The target was a Nif11 domain-containing protein from Nostocales, possibly a single domain of it.

Target sequence: MAASKFDDTLAAIELNAARKLNWDYKQFKECFSFTVNQEAIEIAPKKIQLQESELQTLKQALLDYGFQYKKTVNDFILVFEQDVELR

Starting design, a 70-residue minibinder: SVEAKVERIYELMKNNGDAKIISKLMLQLIDEADTPEEKRLVDIAADAYLEYMKEYAKRKAAEELGLENN

Predicted structure:
Amino acid sequence: MAASKFDDTLAAIELNAARKLNWDYKQFKECFSFTVNQEAIEIAPKKIQLQESELQTLKQALLDYGFQYKKTVNDFILVFEQDVELR
Amino acid sequence: SVEAKVERIYELMKNNGDAKIISKLMLQLIDEADTPEEKRLVDIAADAYLEYMKEYAKRKAAEELGLENN
Repeated sequence: MAASKFDDTLAAIELNAARKLNWDYKQFKECFSFTVNQEAIEIAPKKIQLQESELQTLKQALLDYGFQYKKTVNDFILVFEQDVELR
Repeated sequence: SVEAKVERIYELMKNNGDAKIISKLMLQLIDEADTPEEKRLVDIAADAYLEYMKEYAKRKAAEELGLENN
């Protein structure tokens, strides 16, 4: 078993995203799949389509924790990578 | 009770408690809040939690740079 280096922070990242979207947290968890790889978080919407405003909100929510949107894979998997910038 | 757990999560954050325990308690609060007053208390606690965890994540990332040099 390999523990993700973000495992203890993932709940905060997900809750922040749900709150910025103004979604119920439980409903948010049913609508999105978060997969954490070494330096990346992959977000896949489940049975929903994001409007552009919702997508921008999600991008900001991830940026709050230092994750910058990089690309979309297979037309629906959003890939975010940690961007370590001290501000 | 929701009120008791809110007090406990604040105490844990103030004392730099285990981030996994703090996160678990936060999710329990979200699940258990029912009345409008309970939901308001949990909403305020969530704001504090998210700020605390943002700073925690910054500290952890800085520490891990030294630990991941191979």

The site was largely helical. Binder helices 2 and 3 covered the target's Ala12, Leu15, Tyr25 and Tyr65, with salt bridges to its Asp8, Arg19 and Lys26. Every structure and binding outcome here was computed, and none was measured. Mutated residues belong to the binder, and the residues they touched belong to the target.

## Variant 1: K54R

Lys54, on helix 3, packed against the target's Asp64 and Tyr65. Our model suggested that K54R did not affect recognition. Arg54 touched only Tyr65, and one long cation apparently served as well as another. Lysine stayed.

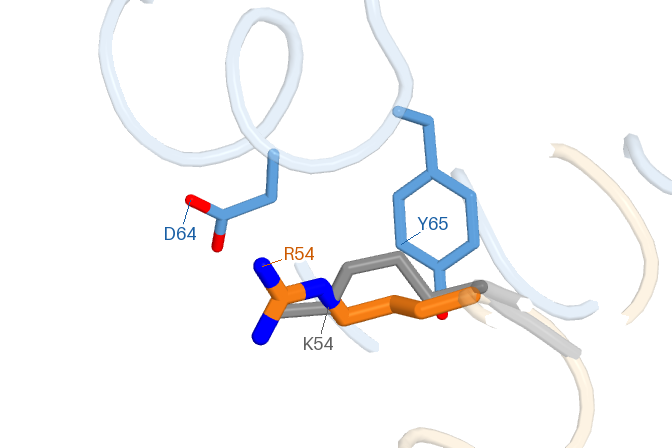
K54R beside target Asp64 and Tyr65, with the old side chain gray, the new one orange and target residues blue. Dashes in these pictures mark polar contacts in a single prediction; the description keeps to bonds found in a majority of the models.

## Variant 2: M13F

Met13, on helix 1, had no steady target contact. Placed in the best design so far, M13F left predicted binding where it was. The phenylalanine did not reach the target either, and was dropped.

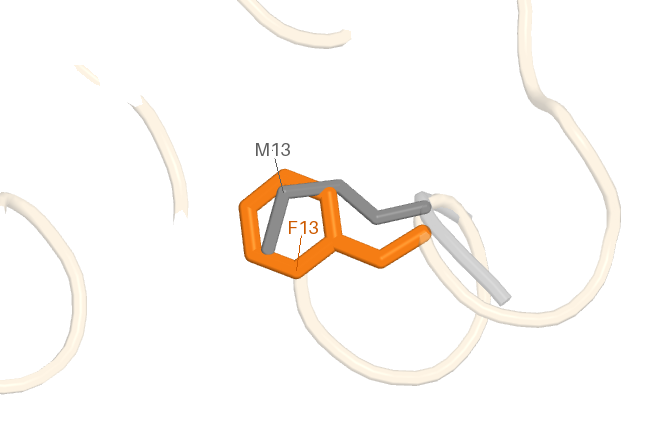
M13F, with no target residue close enough to draw.

## Variant 3: I30V

Ile30, on helix 2, rested on the target's Leu15. The predicted change in binding for I30V was negligible. Val30 touched Leu15 and Tyr25, while binder Leu50 lost Leu15. A smaller branched hydrophobe seemed adequate, but isoleucine remained.

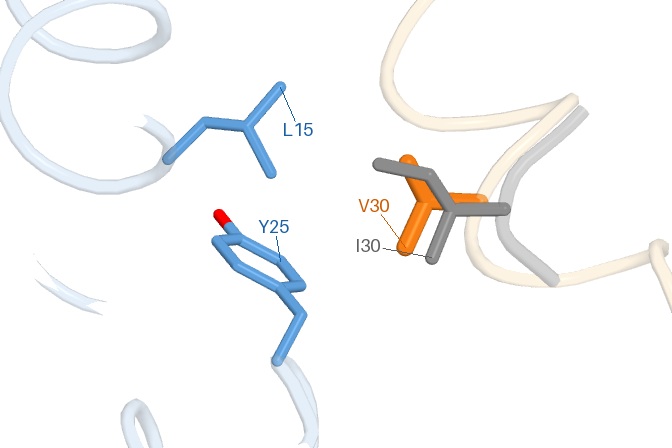
I30V beside target Leu15 and Tyr25.

## Variant 4: A61R

Ala61, on helix 3, only grazed the target's Gln82. Our model suggested that A61R enhanced recognition. Arg61 packed against Gln82 and Leu86 and hydrogen-bonded to Gln82 and the Asp83 backbone, while binder Ser23 gained a bond to the Asp8 backbone. Arginine's reach and hydrogen-bond donors probably outweighed repulsion from the target's nearby Lys5. This became the best design so far.

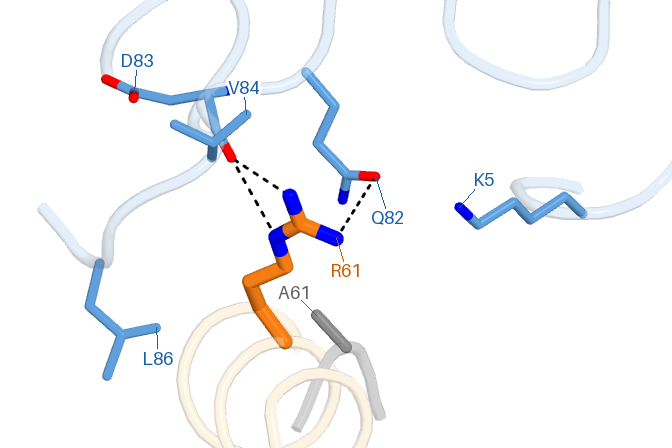
A61R among target Lys5, Gln82, Asp83, Val84 and Leu86.

## Variant 5: I30L/A57L/K58G/L65Q

Ile30 now lay against the target's Leu15 and Tyr25, and Ala57 against Tyr65. Binder Lys58 brushed Leu86 and Arg87, and binder Leu65 brushed Val84. Together, these mutations shifted predicted binding unfavorably and were discarded.

Leu30 kept both partners, Leu57 added Thr9, Gln65 bonded to the Val84 backbone, and Gly58 touched nothing steadily. Binder Arg61 lost its hydrogen bond to Gln82. That loss, or glycine loosening helix 3, may have outweighed the gains.

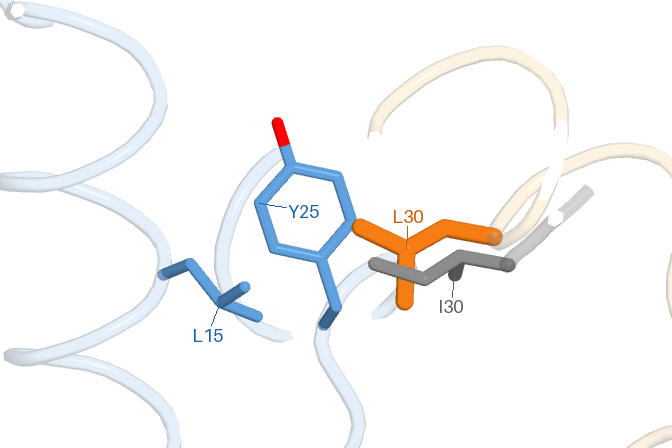
I30L beside target Leu15 and Tyr25.

## Variant 6: M53H

Met53, on helix 3, packed against the target's Thr9 and Ala12. For M53H, the computed result was weaker binding. His53 retained only Ala12. A rigid, polar ring probably fitted this surface less well than flexible, nonpolar methionine, which stayed.

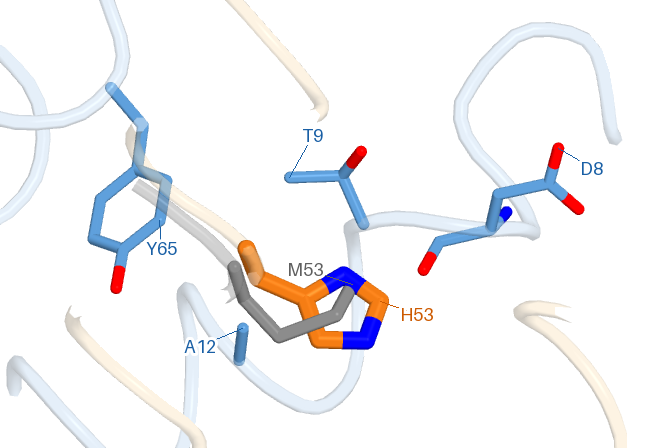
M53H near target Asp8, Thr9, Ala12 and Tyr65.

## Variant 7: K20R

Lys20, on helix 2, formed a salt bridge with the target's Asp7 and leaned on Asp8. Our model suggested that K20R made no real difference to recognition. Arg20 reproduced both contacts, so this acidic loop seemed to accept either cation. Lysine was retained.

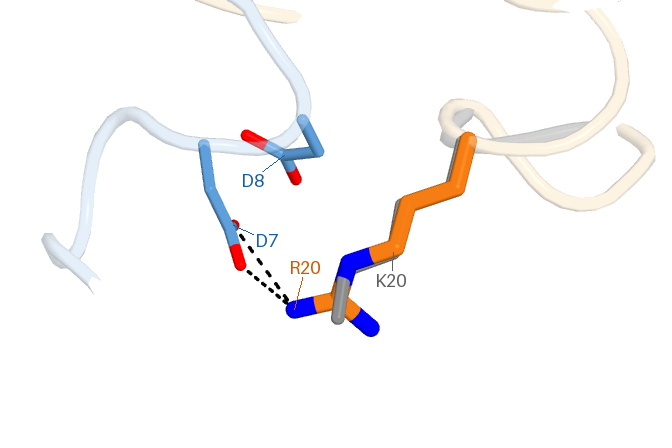
K20R beside target Asp7 and Asp8.

## Variant 8: K54R

With Arg61 present, Lys54 packed only against the target's Tyr65. In this background, K54R left predicted binding about the same. Arg54 offered the same contact, and binder Ser23 lost its bond to the Asp8 backbone. The mutation was set aside.

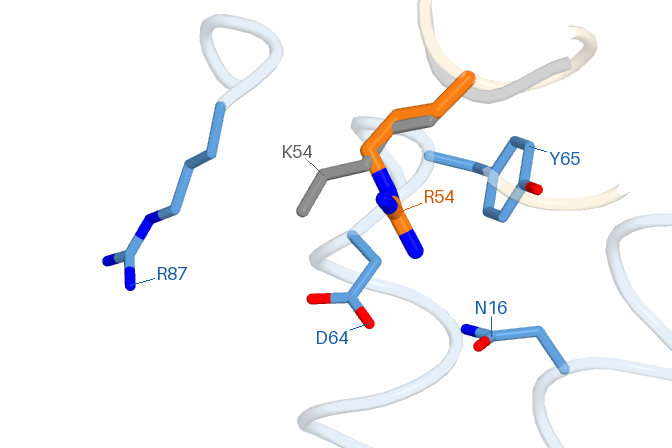
K54R near target Asn16, Asp64, Tyr65 and Arg87.

## Variant 9: D47S/K54R/E63I/E68L

On helix 3, Asp47 formed a salt bridge with the target's Arg19, and Lys54 touched Tyr65. Glu63 and the loop residue Glu68 had no steady partners. The predicted change for this combination was an increase in binding, and all four mutations entered the best design so far.

Ser47 hydrogen-bonded to Arg19, and Arg54 added packing and a salt bridge with Asp64. Ile63 and Leu68 made no steady contact, and binder Ser23 lost its Asp8 bond. The new bridge may have helped, as might removing three negative charges near an acidic target. K54R alone had twice been neutral, so no single mutation could take the credit.

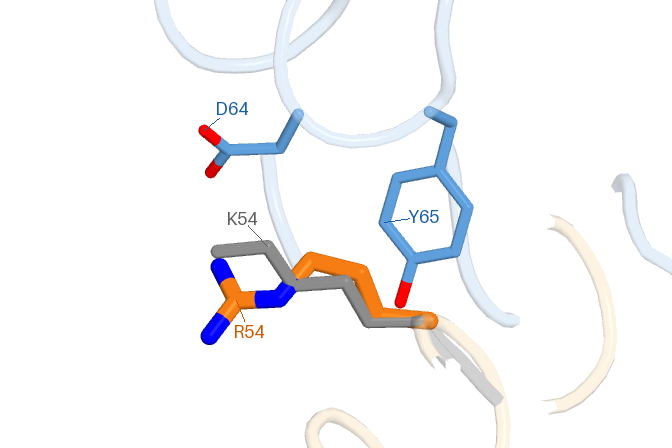
K54R beside target Asp64 and Tyr65.

## Variant 10: L27F/K60R/R61E/L65A

Leu27, on helix 2, packed against the target's Ala11 and Tyr25. Lys60 bound Asp8 and the Lys5 backbone, Arg61 held Gln82, Asp83 and Leu86, and binder Leu65 grazed Val84 and Leu86. Our model suggested that these mutations severely hindered recognition, and they were rejected.

Phe27 added Leu15 and Arg60 kept lysine's bonds, but Ala65 lost contact and Glu61 kept only its packing. Glutamate could not donate arginine's hydrogen bonds, a likely cost. Binder Lys20, Ile30 and Tyr49 each lost an interaction too, perhaps because the bulky Phe27 disturbed the fit.

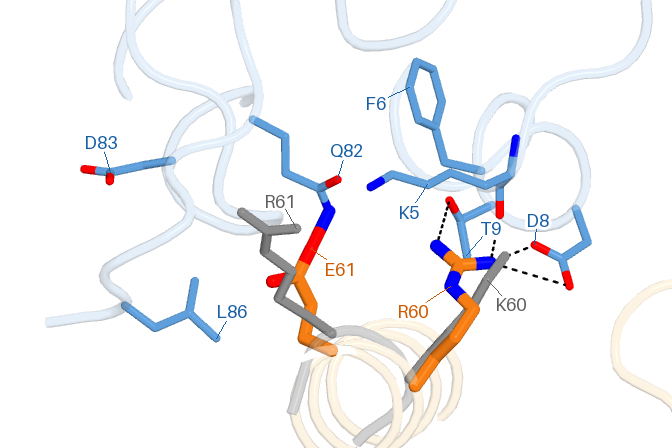
R61E and K60R near target Lys5, Phe6, Asp8, Thr9, Gln82, Asp83 and Leu86.

## Variant 11: K24N/R54K/A62E/L65A

Lys24 had no steady partner, and Arg54 bridged to the target's Asp64 while touching Tyr65. Ala62 packed against Leu86, and binder Leu65 skimmed Val84 and Leu86. Placed in the best design so far, this set moved predicted binding unfavorably and was not kept.

Asn24 stayed clear, Lys54 packed without the salt bridge, and Glu62 and Ala65 made only glancing contacts. Binder Arg61 exchanged its Gln82 and Asp83 bonds for one to the Tyr65 backbone. A charge beside the nonpolar Leu86 may have unsettled this end.

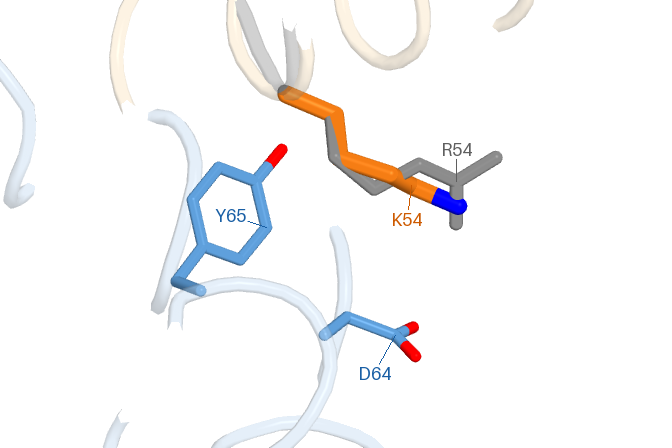
R54K beside target Asp64 and Tyr65.

## Variant 12: L50F/R54K/Y56F/E64D

Along helix 3, Leu50 packed against the target's Ala12, Leu15 and Asn16, and its backbone bonded to Tyr65. Arg54 bridged to Asp64, Tyr56 hydrogen-bonded to Asp8, and binder Glu64 bridged to Lys5. The predicted change was a large decrease in binding, so the set was dropped.

Phe50 shifted toward Arg19, losing Ala12 and Tyr65. Phe56 packed against Asp8 and Thr9 but lacked the bonding hydroxyl, and neither Lys54 nor the shorter binder Asp64 formed a salt bridge. Losing four polar links together probably explained the drop.

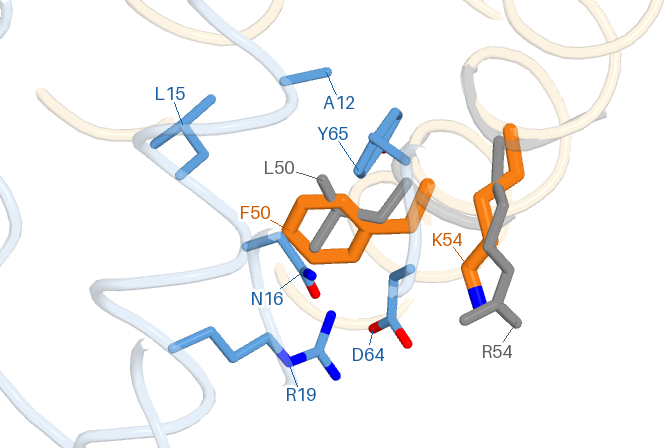
L50F and R54K near target Ala12, Leu15, Asn16, Arg19, Asp64 and Tyr65.

## Variant 13: M26E/R61E/E64W/L65E

Binder Met26 grazed the target's Leu15, and Arg61 held Gln82, Asp83 and Leu86. Binder Glu64 paired with Lys5, and binder Leu65 brushed Val84 and Leu86. Our model suggested that these mutations hindered recognition, and none was retained.

Glu26 pressed a charge against nonpolar Leu15, and Trp64 touched Lys5 without a salt bridge. Glu61 and Glu65 made only faint contacts, and binder Leu67 lost Leu86. The added acids were plausibly repelled by the target's Asp83 and Glu85.

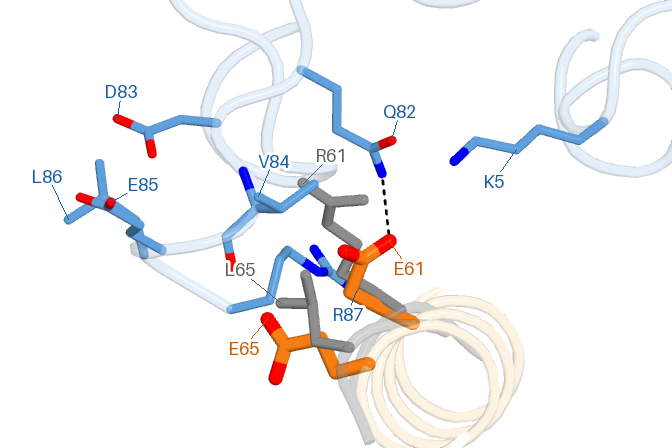
R61E and L65E near target Lys5, Gln82, Asp83, Val84, Glu85, Leu86 and Arg87.

## Variant 14: S23L/L27S/D43S/Y49H

Ser23 lightly touched the target's Asp8 and Ala11, and Leu27 covered Ala11 and Tyr25. Asp43 held Arg19 through a salt bridge and a backbone hydrogen bond. Tyr49 packed against Ala12 and Leu15 and bonded to the Ala12 backbone. This combination shifted predicted binding sharply for the worse and was discarded.

The binder could not be placed reliably, so its new contacts were unknown. Making two packing residues smaller and more polar, while removing a salt bridge, may have undermined the central interface.

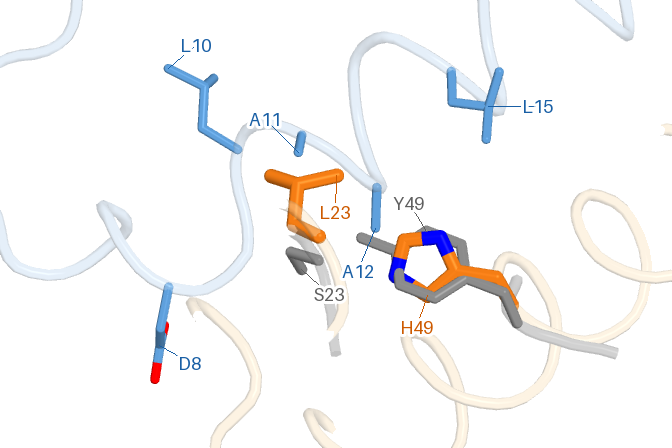
Y49H and S23L, laid onto the earlier design's pose, near target Asp8, Leu10, Ala11, Ala12 and Leu15.

## Variant 15: A19E/L27N/D31T/Y56R

Binder Ala19 grazed the target's Asp8, Leu27 covered Ala11 and Tyr25, Asp31 bridged to Lys26, and Tyr56 bonded to Asp8. The computed effect of these mutations was weaker binding, and they were not carried forward.

Glu19 brought a like charge against Asp8, Asn27 and Thr31 scarcely reached Tyr25 and Lys26, and Arg56 had no steady partner. Binder Lys20 also lost its Asp7 bridge. Repulsion and lost packing probably both contributed.

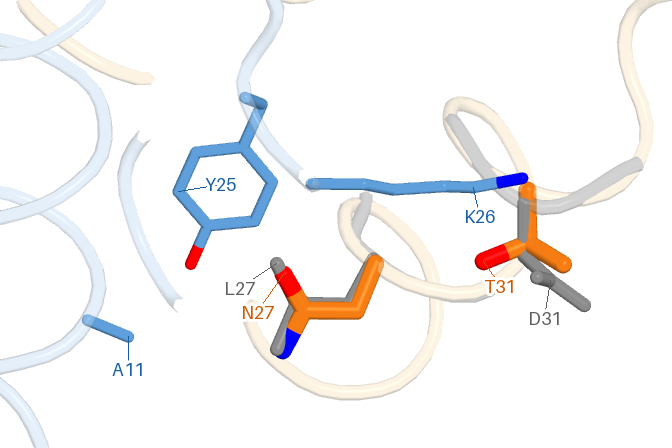
L27N and D31T near target Ala11, Tyr25 and Lys26.

## Variant 16: I21V

Ile21, on helix 2, made no lasting target contact. Our model suggested that I21V did not affect recognition. Valine likewise stayed off the interface, and isoleucine was kept.

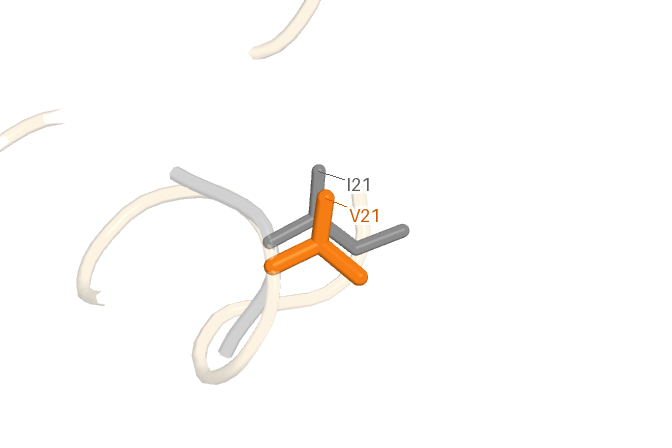
I21V, with no target residue near enough to show.

## Variant 17: D34A

Asp34 sat in a binder loop without a steady partner. D34A left predicted binding essentially unchanged. Ala34 had no partner either, so this charge seemed dispensable, though the mutation was not adopted.

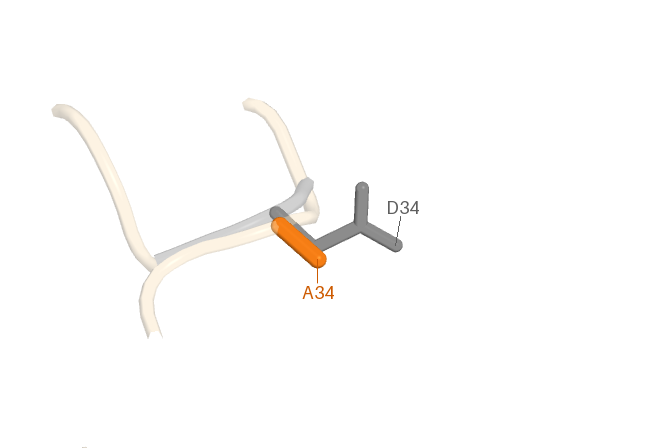
D34A, with no target residue within drawing range.

## Variant 18: K20R

Lys20 still bridged to the target's Asp7 and touched Asp8. The predicted change for K20R was again negligible. Arg20 lost the bridge, while binder Met53 and Tyr56 gained packing on Thr9, perhaps compensating. Lysine stayed.

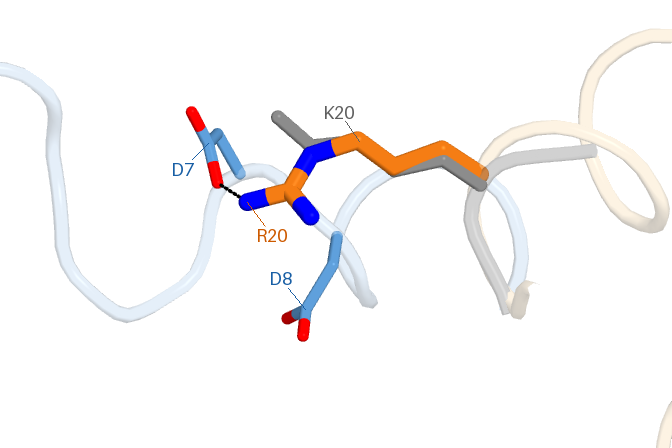
K20R beside target Asp7 and Asp8.

## What the predictions favored

The overall best design was variant 9, carrying D47S/K54R/A61R/E63I/E68L. It had a confidently modelled interface and was predicted to bind better than the start.

Final sequence: SVEAKVERIYELMKNNGDAKIISKLMLQLIDEADTPEEKRLVDIAASAYLEYMREYAKRKRAIELGLLNN

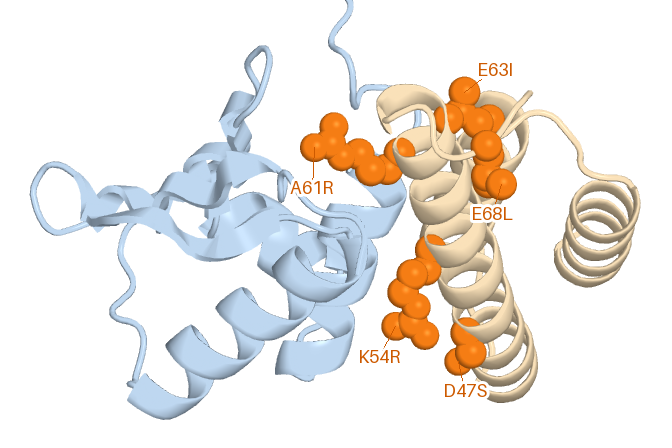
The final complex, with the target pale blue, the binder pale orange and side chains that differ from the start as orange spheres.

The predictions favored a nonpolar center, with binder Leu27, Ile30, Tyr49, Leu50 and Met53 covering the target's Ala11, Ala12, Leu15 and Tyr25. Valine was tolerated at position 30, whereas histidine at 53 was unfavorable.

Around that center, they favored complementary polar groups. Binder Lys20, Tyr56 and Lys60 met the target's Asp7 and Asp8, Asp31 met Lys26, Asp43 and Ser47 met Arg19, Arg54 met Asp64, and Glu64 met Lys5. Arg61, a long hydrogen-bond donor reaching Gln82 and Asp83, gave the only gain traced to one mutation.

On the less certain evidence of combined mutations, the predictions argued against acids at binder positions 19, 26, 61 and 62, polar residues at 27, extra bulk at 50, glycine within helix 3, and loss of the Tyr56 hydroxyl.